Mutating a nanobody against an Aeropyrum camini thioredoxin

The target is the thiol-disulfide isomerase and thioredoxin from Aeropyrum camini.

Target sequence: MDGRMTKIVTAKDVKDVLRELDSSKKVVIDFWSPYCKPCEIIDKILLQLIESGECKDMTIIKVNAVETPEAILTFSVLGLPTLILYEDGKEKARFYGAKDVEEIKEMLKC

Starting nanobody, numbered sequentially along the chain: EVQLVESGGGLVQAGGSLRLSCVASGITIEGDLVAWYRQPPGNERDWVATIAEDDIRYADSVKGRFTVSRDNAKNTLYLQMNSLEPEDTATYYCWDLNGGIWGQGTLVTVSS

Predicted starting complex, target first:
């Protein structure tokens, strides 16, 4: 089994997010929308870090705030972009707003 | 400083109408994803409606009764609520993707 796989999933509702938090050791919740220019930058950085192998052994759950607006309340999201790191079902860190690659690596412990 | 100030709530009889306003300052809402949420007394918060440019969405429970709109010149988001039901009783909040805060909300009470 390749324990270095990172997967990216798109949540269809809040329950998808909650199920993943219960079943995965390291989860990053990525709150975004098509109307959020800085979100594009965050998403490109995340993809780059995964493809380079710098960030591994995690699940990234993408939550589109237009499609799943209830998650904004469930996770007390103040704005976009927001990244939230969970480990073993517990929130370890979050940030809101534009970040560069080094800030994201530090937060995600990559 | 960013502020989102909701107003227009009050007591109204079932079947009535209200128009809520959310005035933004410190940010410009034009082009943003903005939304209305509500918290019924003693219950979890609910999503009500979202507007982003031409993409407008409503919760099933309010479709056909509520209309979200905005006036970019006044930097204001509106929620027109018609055919109000007791189940619409809640504190209503607006949210903007660039806001970084939740406001105090405006209370709507619908009596039978």
């Amino acid at each position: 089994m390749d324990g270095r796989m990172t997967k990216i999933v798109t949540a269809k509702d809040v329950k998808d997010v909650l199920r993943e938090l219960d079943s995965s050791k390291k989860v990053v919740i990525d709150f975004w929308s098509p109307y959020c220019k800085p979100c594009e930058i965050i998403d490109k950085i995340l993809l780059q870090l995964i493809e380079s192998g710098e960030c591994k052994d995690m699940t990234i759950i993408k939550v589109n705030a237009v499609e799943t607006p209830e998650a904004i309340l469930t996770f007390s999201v103040l704005g976009l972009p927001t990244l939230i790191l969970y480990e073993d079902g517990k929130e370890k860190a979050r940030f809101y707003g534009a970040k560069d690659v080094e800030e994201i690596k530090e937060m995600l412990k990559c | 400083e960013v502020q989102l100030v909701e107003s227009g709530g009050g007591l109204v009889q079932a079947g009535g109408s209200l128009r809520l306003s959310c005035v933004a300052s410190g940010i410009t809402i034009e082009g943003d994803l903005v939304a209305w949420y509500r918290q019924p007394p003693g219950n979890e918060r609910d999503w009500v409606a979202t507007i982003a440019e031409d993409d407008i969405r409503y919760a099933d429970s309010v479709k056909g009764r509520f209309t979200v709109s905005r006036d970019n010149a006044k930097n204001t988001l509106y929620l027109q609520m018609n055919s109000l039901e007791p189940e619409d009783t809640a504190t209503y909040y607006c949210w903007d993707l660039n806001g970084g805060i939740w406001g105090q909300g405006t209370l709507v009470t619908v009596s039978s």

Every structure and every change in binding described here is predicted rather than measured.

The first variant changes the binder's alanine 52 to leucine, and it is predicted to associate with the target far less readily than the starting design, our initial reference. Ala52, in CDR2, lies against the target's Tyr35. With leucine there is no reliable model of the complex, so crowding is only a guess.

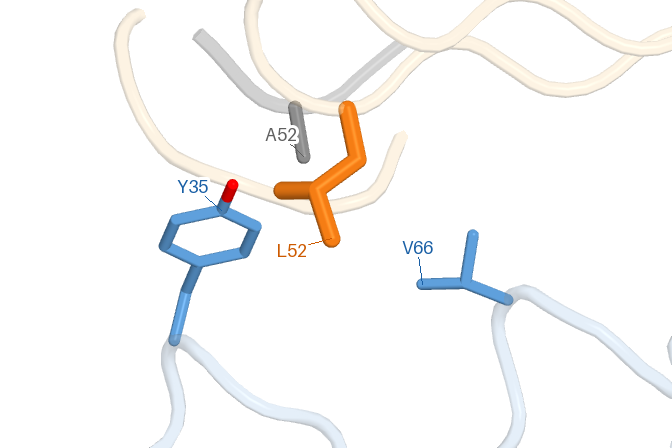
Alanine 52 to leucine near Tyr35 and Val66, with the old side chain gray, the new one orange and target residues blue. Throughout, dashed lines are the polar contacts of just the one model drawn; the text counts only contacts that most of the models share.

Mutating aspartate 55 to phenylalanine, also in CDR2, gives a variant predicted to engage the target far less strongly than the reference. Asp55 both touches the target's Tyr35 and hydrogen bonds to it. A phenylalanine side chain cannot make that bond, though the modelled complex is too uncertain to show what happens instead.

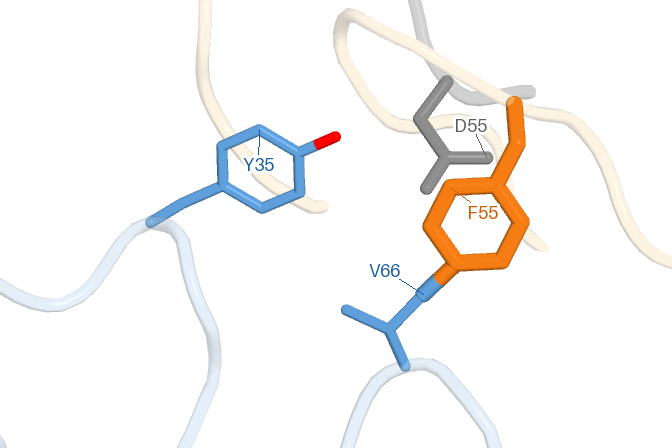
Aspartate 55 to phenylalanine, with the target's Tyr35 and Val66.

For leucine 33 to isoleucine, in CDR1, the prediction is impaired binding. Leu33 rests on the target's Ala65 and Val66, while isoleucine keeps Val66 and trades Ala65 for Tyr35. Both side chains are hydrophobic and equal in size, so shape probably makes the difference.

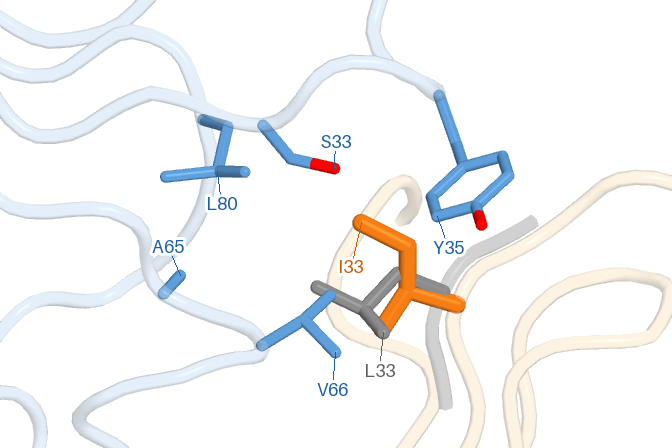
Leucine 33 to isoleucine among the target's Ser33, Tyr35, Ala65, Val66 and Leu80.

With glycine 99 changed to glutamate, in CDR3, the binder is predicted to associate more readily, and this variant becomes the reference. Gly99 only grazes the target's Leu78 and Tyr96. Glu99 hydrogen bonds to Tyr96 through its backbone, taking over from the binder's Asn98, and the binder's Trp95 picks up the target's Leu73. No salt bridge appears, so the benefit may come from replacing a flexible glycine and settling the loop.

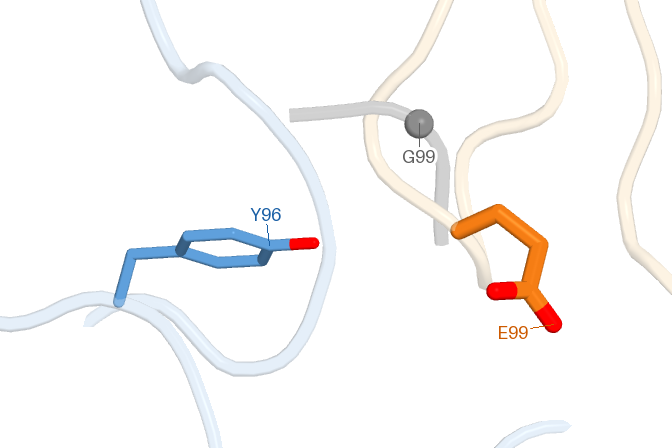
Glycine 99 to glutamate beside the target's Tyr96.

The aspartate 55 to threonine variant is expected to engage the target less strongly than this new reference. Threonine loses both the hydrogen bond and the packing with the target's Tyr35, and leans on Val66 instead. The binder's Asp54 now touches Tyr35, but that apparently does not make up the loss.

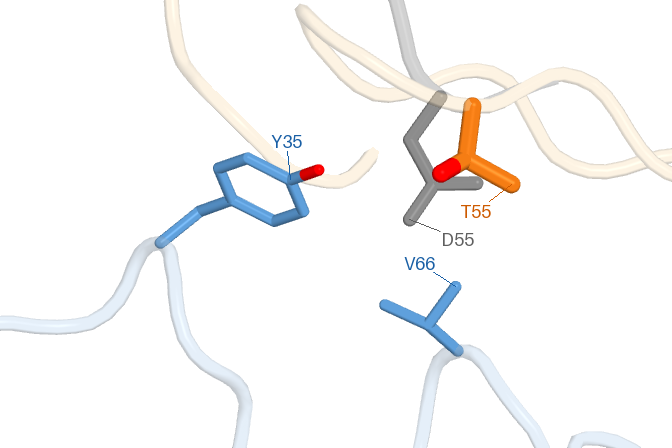
Aspartate 55 to threonine, shown with the target's Tyr35 and Val66.

For arginine 57 to tyrosine, in CDR2, the model gives severely impaired binding. Arg57 lies on the target's Val66 and forms a salt bridge with Glu67. Tyrosine keeps the Val66 contact but has no positive charge for Glu67, a likely cause of the drop. The binder's Asp55 also stops packing against Tyr35.

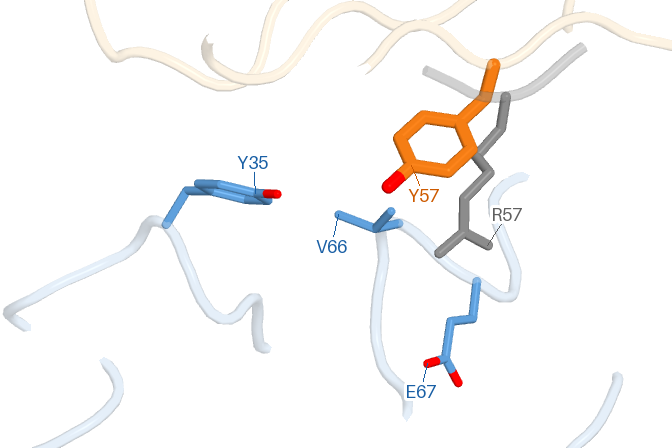
Arginine 57 to tyrosine near the target's Tyr35, Val66 and Glu67.

Changing aspartate 55 to valine is predicted to make the binder associate less readily. Like threonine, valine leaves the target's Tyr35 for Val66. The binder's Asp54 supplies a replacement hydrogen bond to Tyr35, which suggests that a bond from the neighboring position is not an equal substitute.

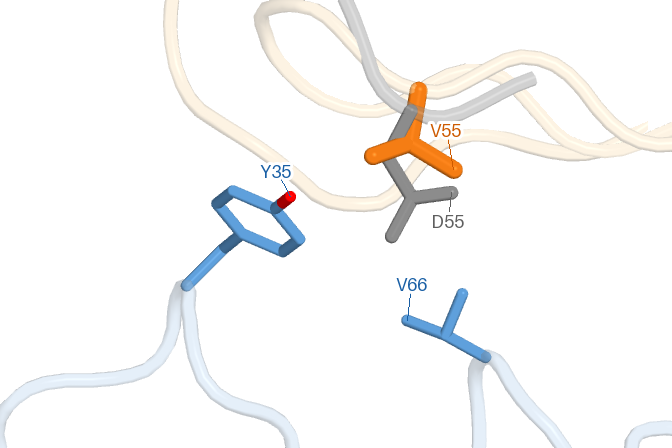
Aspartate 55 to valine next to the target's Tyr35 and Val66.

The asparagine 98 to serine variant, in CDR3, is computed to engage the target far less strongly. In the reference, Asn98 hydrogen bonds to the backbone of the target's Tyr35. The shorter serine seems unable to span that gap, and merely brushes Tyr35, Leu80 and Tyr96. The binder's Leu97 also loses its packing on Leu80, so Asn98 may help hold the loop in place.

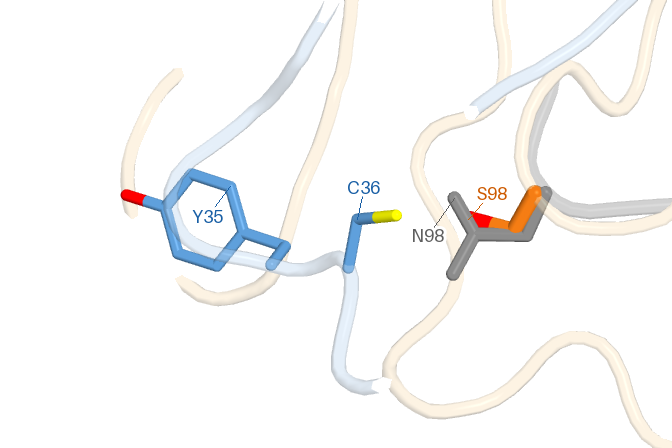
Asparagine 98 to serine, with the target's Tyr35 and Cys36.

For alanine 52 to leucine, now alongside Glu99, the prediction is greatly impaired binding. Where alanine touches only the target's Tyr35, leucine reaches Pro34, Tyr35 and Val66, but the binder's Asp55 loses both its hydrogen bond and its packing with Tyr35. The extra bulk appears to displace a more valuable interaction.

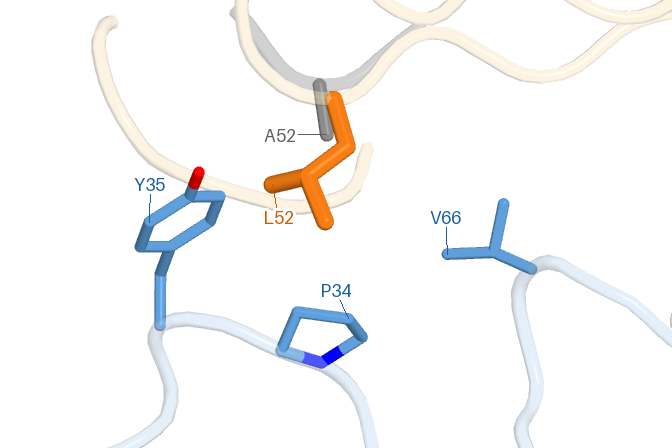
Alanine 52 to leucine beside the target's Pro34, Tyr35 and Val66.

With glycine 100 mutated to isoleucine, in CDR3, the binder is expected to associate less readily. Gly100 makes only faint contact with the target's Leu78, Gly79 and Tyr96. Isoleucine packs against all three, and the binder's Trp47 gains a contact with Glu70, yet the backbone hydrogen bond from Glu99 to Tyr96 disappears. A branched residue may distort the loop here.

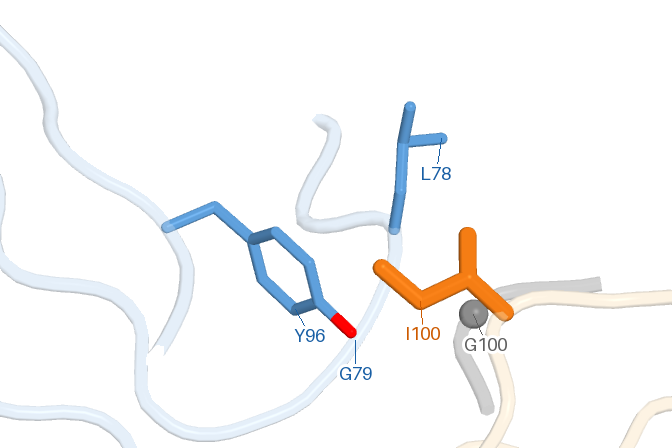
Glycine 100 to isoleucine near the target's Leu78, Gly79 and Tyr96.

The leucine 33 to methionine variant is predicted to engage the target less strongly. Methionine covers the target's Ala65 and Val66 just as leucine does, so its contacts do not explain the result. Farther away, the binder's Trp95 slips off Leu73, as it does in several other variants.

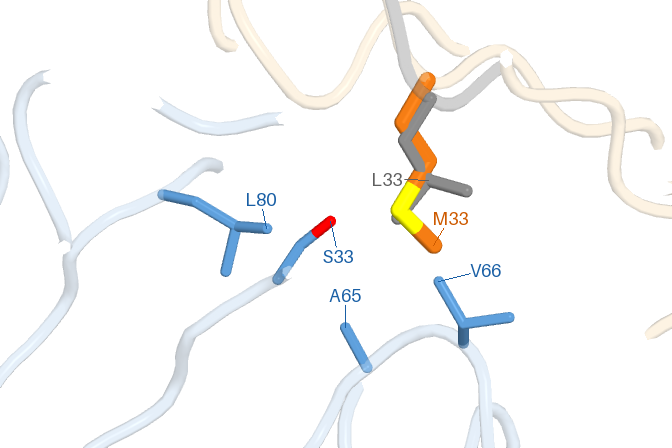
Leucine 33 to methionine, with the target's Ser33, Ala65, Val66 and Leu80.

For threonine 50 to serine, in CDR2, the model gives improved binding, and the mutation joins Glu99 in the reference. Neither residue makes a lasting contact with the target, and nothing else at the interface changes. Removing a methyl group may act indirectly, but the contacts offer no explanation.

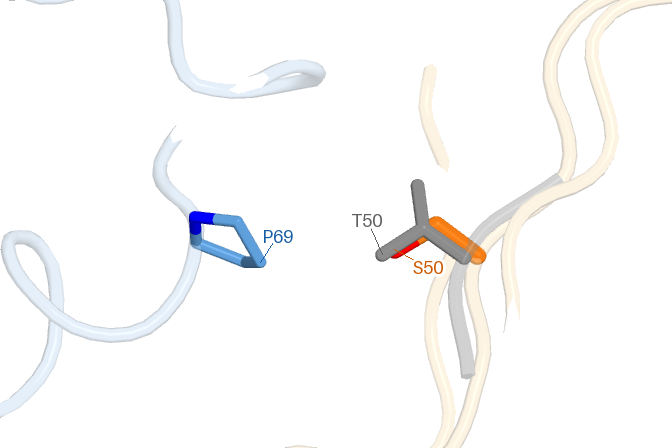
Threonine 50 to serine, shown with the target's Pro69.

Changing tryptophan 95 to valine, in CDR3, gives a binder predicted to associate more readily, and it becomes the reference, keeping Ser50 and Glu99. Trp95 sits against the target's Ile72 and Leu78 and hydrogen bonds to the Leu78 backbone, whereas valine hardly reaches Leu78. However, the binder's framework residue Trp102 now packs on Ile72 and makes the bond to Leu78. The smaller residue seems to let a second tryptophan take over the job.

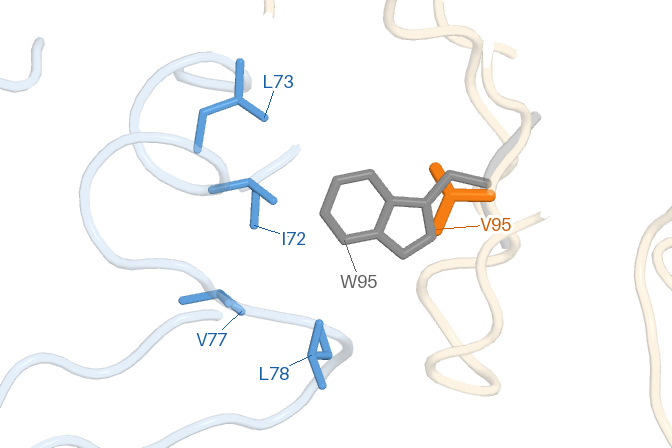
Tryptophan 95 to valine among the target's Ile72, Leu73, Val77 and Leu78.

The glutamate 99 to glutamine variant is expected to engage the target about as strongly as the reference, which keeps Glu99. Both residues make the same backbone hydrogen bond to the target's Tyr96. This supports the idea that the negative charge matters little here.

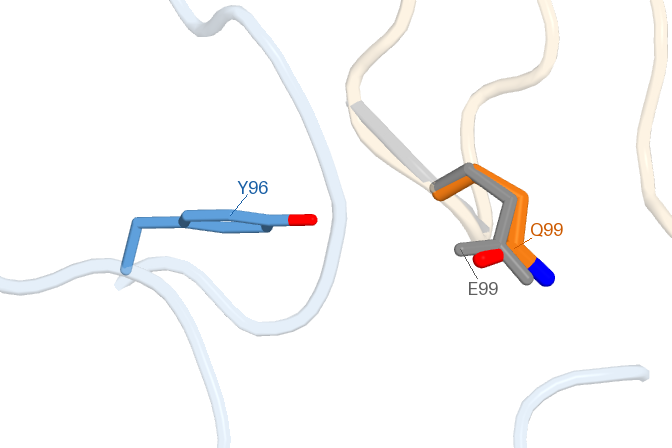
Glutamate 99 to glutamine beside the target's Tyr96.

For arginine 57 to lysine, predicted binding is essentially unaltered, and Arg57 stays. Lysine preserves both the packing on the target's Val66 and the salt bridge with Glu67, so either long, positive side chain seems to serve. The binder's Asp55 ends up near the like-charged Glu67, with no evident net cost.

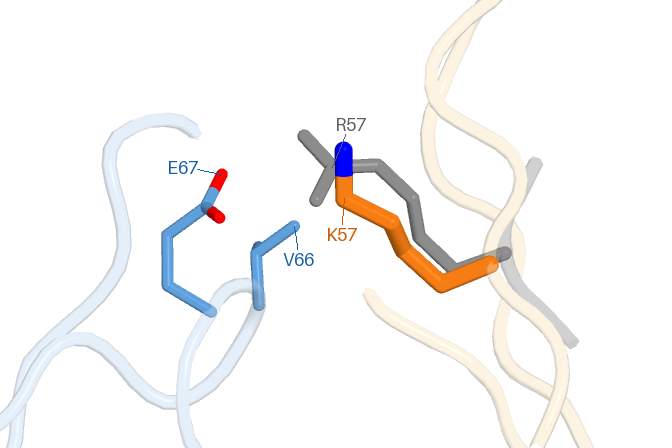
Arginine 57 to lysine, with the target's Val66 and Glu67.

With aspartate 55 changed to isoleucine, the binder is predicted to associate less readily. Isoleucine still touches the target's Tyr35 but cannot hydrogen bond to it, so packing alone appears insufficient. The binder's Arg57 also loses its contact with Val66, and Trp102 loses Ile72.

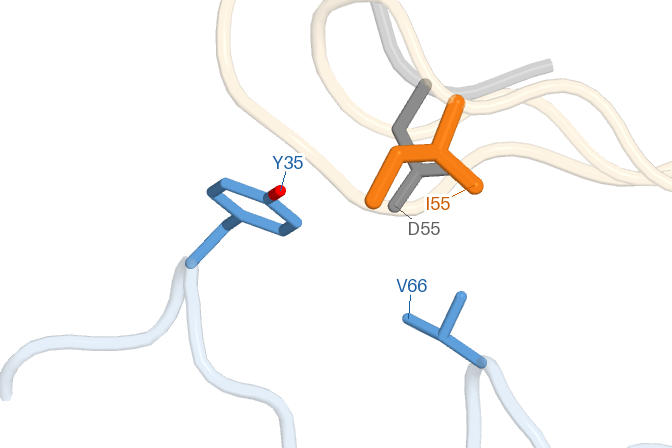
Aspartate 55 to isoleucine near the target's Tyr35 and Val66.

The glutamate 53 to methionine variant, in CDR2, is computed to engage the target about as strongly as the reference, and is not carried forward. Both side chains lie against the target's Tyr35. That contact probably needs only the nonpolar stretch they share.

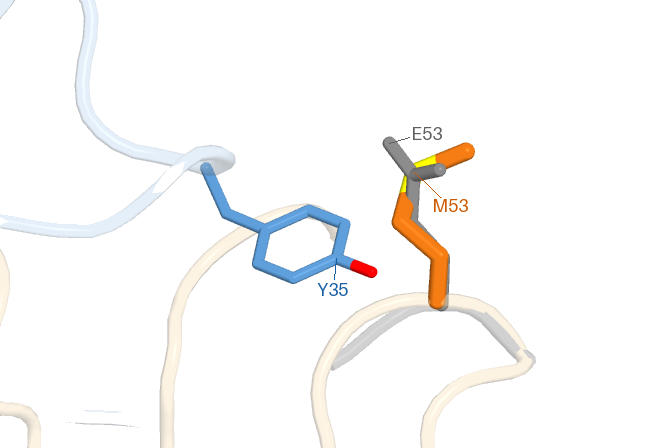
Glutamate 53 to methionine beside the target's Tyr35.

For arginine 57 to tyrosine, now with Ser50 and Val95 also present, the prediction is impaired binding. Tyrosine stays on the target's Val66 and adds a hydrogen bond to Tyr35, but the salt bridge with Glu67 is gone, as is a backbone hydrogen bond from the binder's Gly100 to Tyr96. Set beside the lysine result, this points to the value of the positive charge.

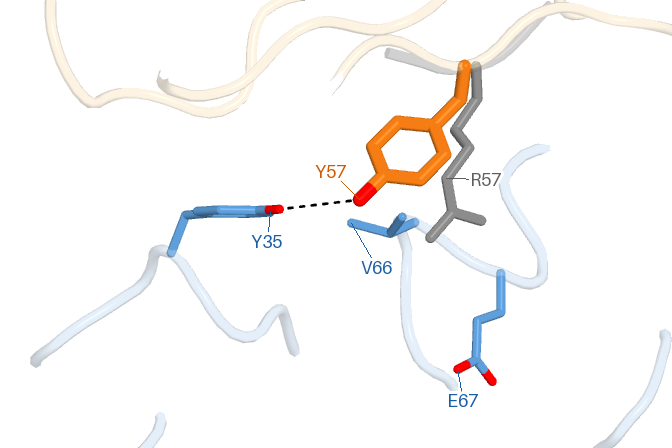
Arginine 57 to tyrosine, shown with the target's Tyr35, Val66 and Glu67.

The best design overall carries threonine 50 to serine, tryptophan 95 to valine and glycine 99 to glutamate. It is predicted to bind far better than the starting nanobody, with a confidently modelled interface.

Final sequence: EVQLVESGGGLVQAGGSLRLSCVASGITIEGDLVAWYRQPPGNERDWVASIAEDDIRYADSVKGRFTVSRDNAKNTLYLQMNSLEPEDTATYYCVDLNEGIWGQGTLVTVSS

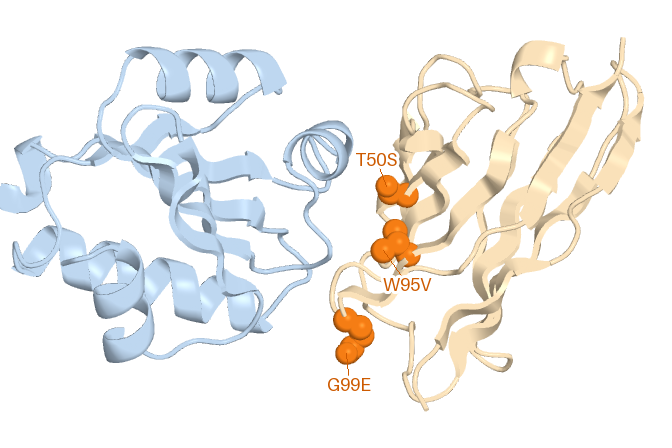
The whole final complex, with the target pale blue, the binder pale orange and the side chains that differ from the start as orange spheres.

Around the target's Tyr35, the predictions favor a binder with well-placed polar groups: Asp55 bonding to the tyrosine, Asn98 bonding to its backbone, and a small alanine at 52 leaving room. Position 53 accepts glutamate or methionine. The target's Ala65 and Val66 are best covered by leucine at binder position 33, and its Glu67 calls for arginine or lysine at 57.

On the target's hydrophobic patch of Ile72, Leu78 and Leu80, the predictions favor the binder's Leu97 and Trp102, with valine rather than tryptophan at 95. Framework residues Tyr37, Arg45 and Trp47, never varied, cover the helix from the target's Pro69 to Leu73. The target's Tyr96 takes backbone hydrogen bonds from binder positions 99 and 100, where glutamate or glutamine followed by glycine does well. Serine is preferred at 50, for reasons that remain unclear.

The changes to avoid, on these predictions, are adding bulk at binder positions 52 or 100, replacing Asp55 with a hydrophobic or branched residue, swapping Leu33 for isoleucine or methionine, shortening Asn98, and giving up the positive charge at 57. On this surface, extra packing tends not to repay a lost hydrogen bond.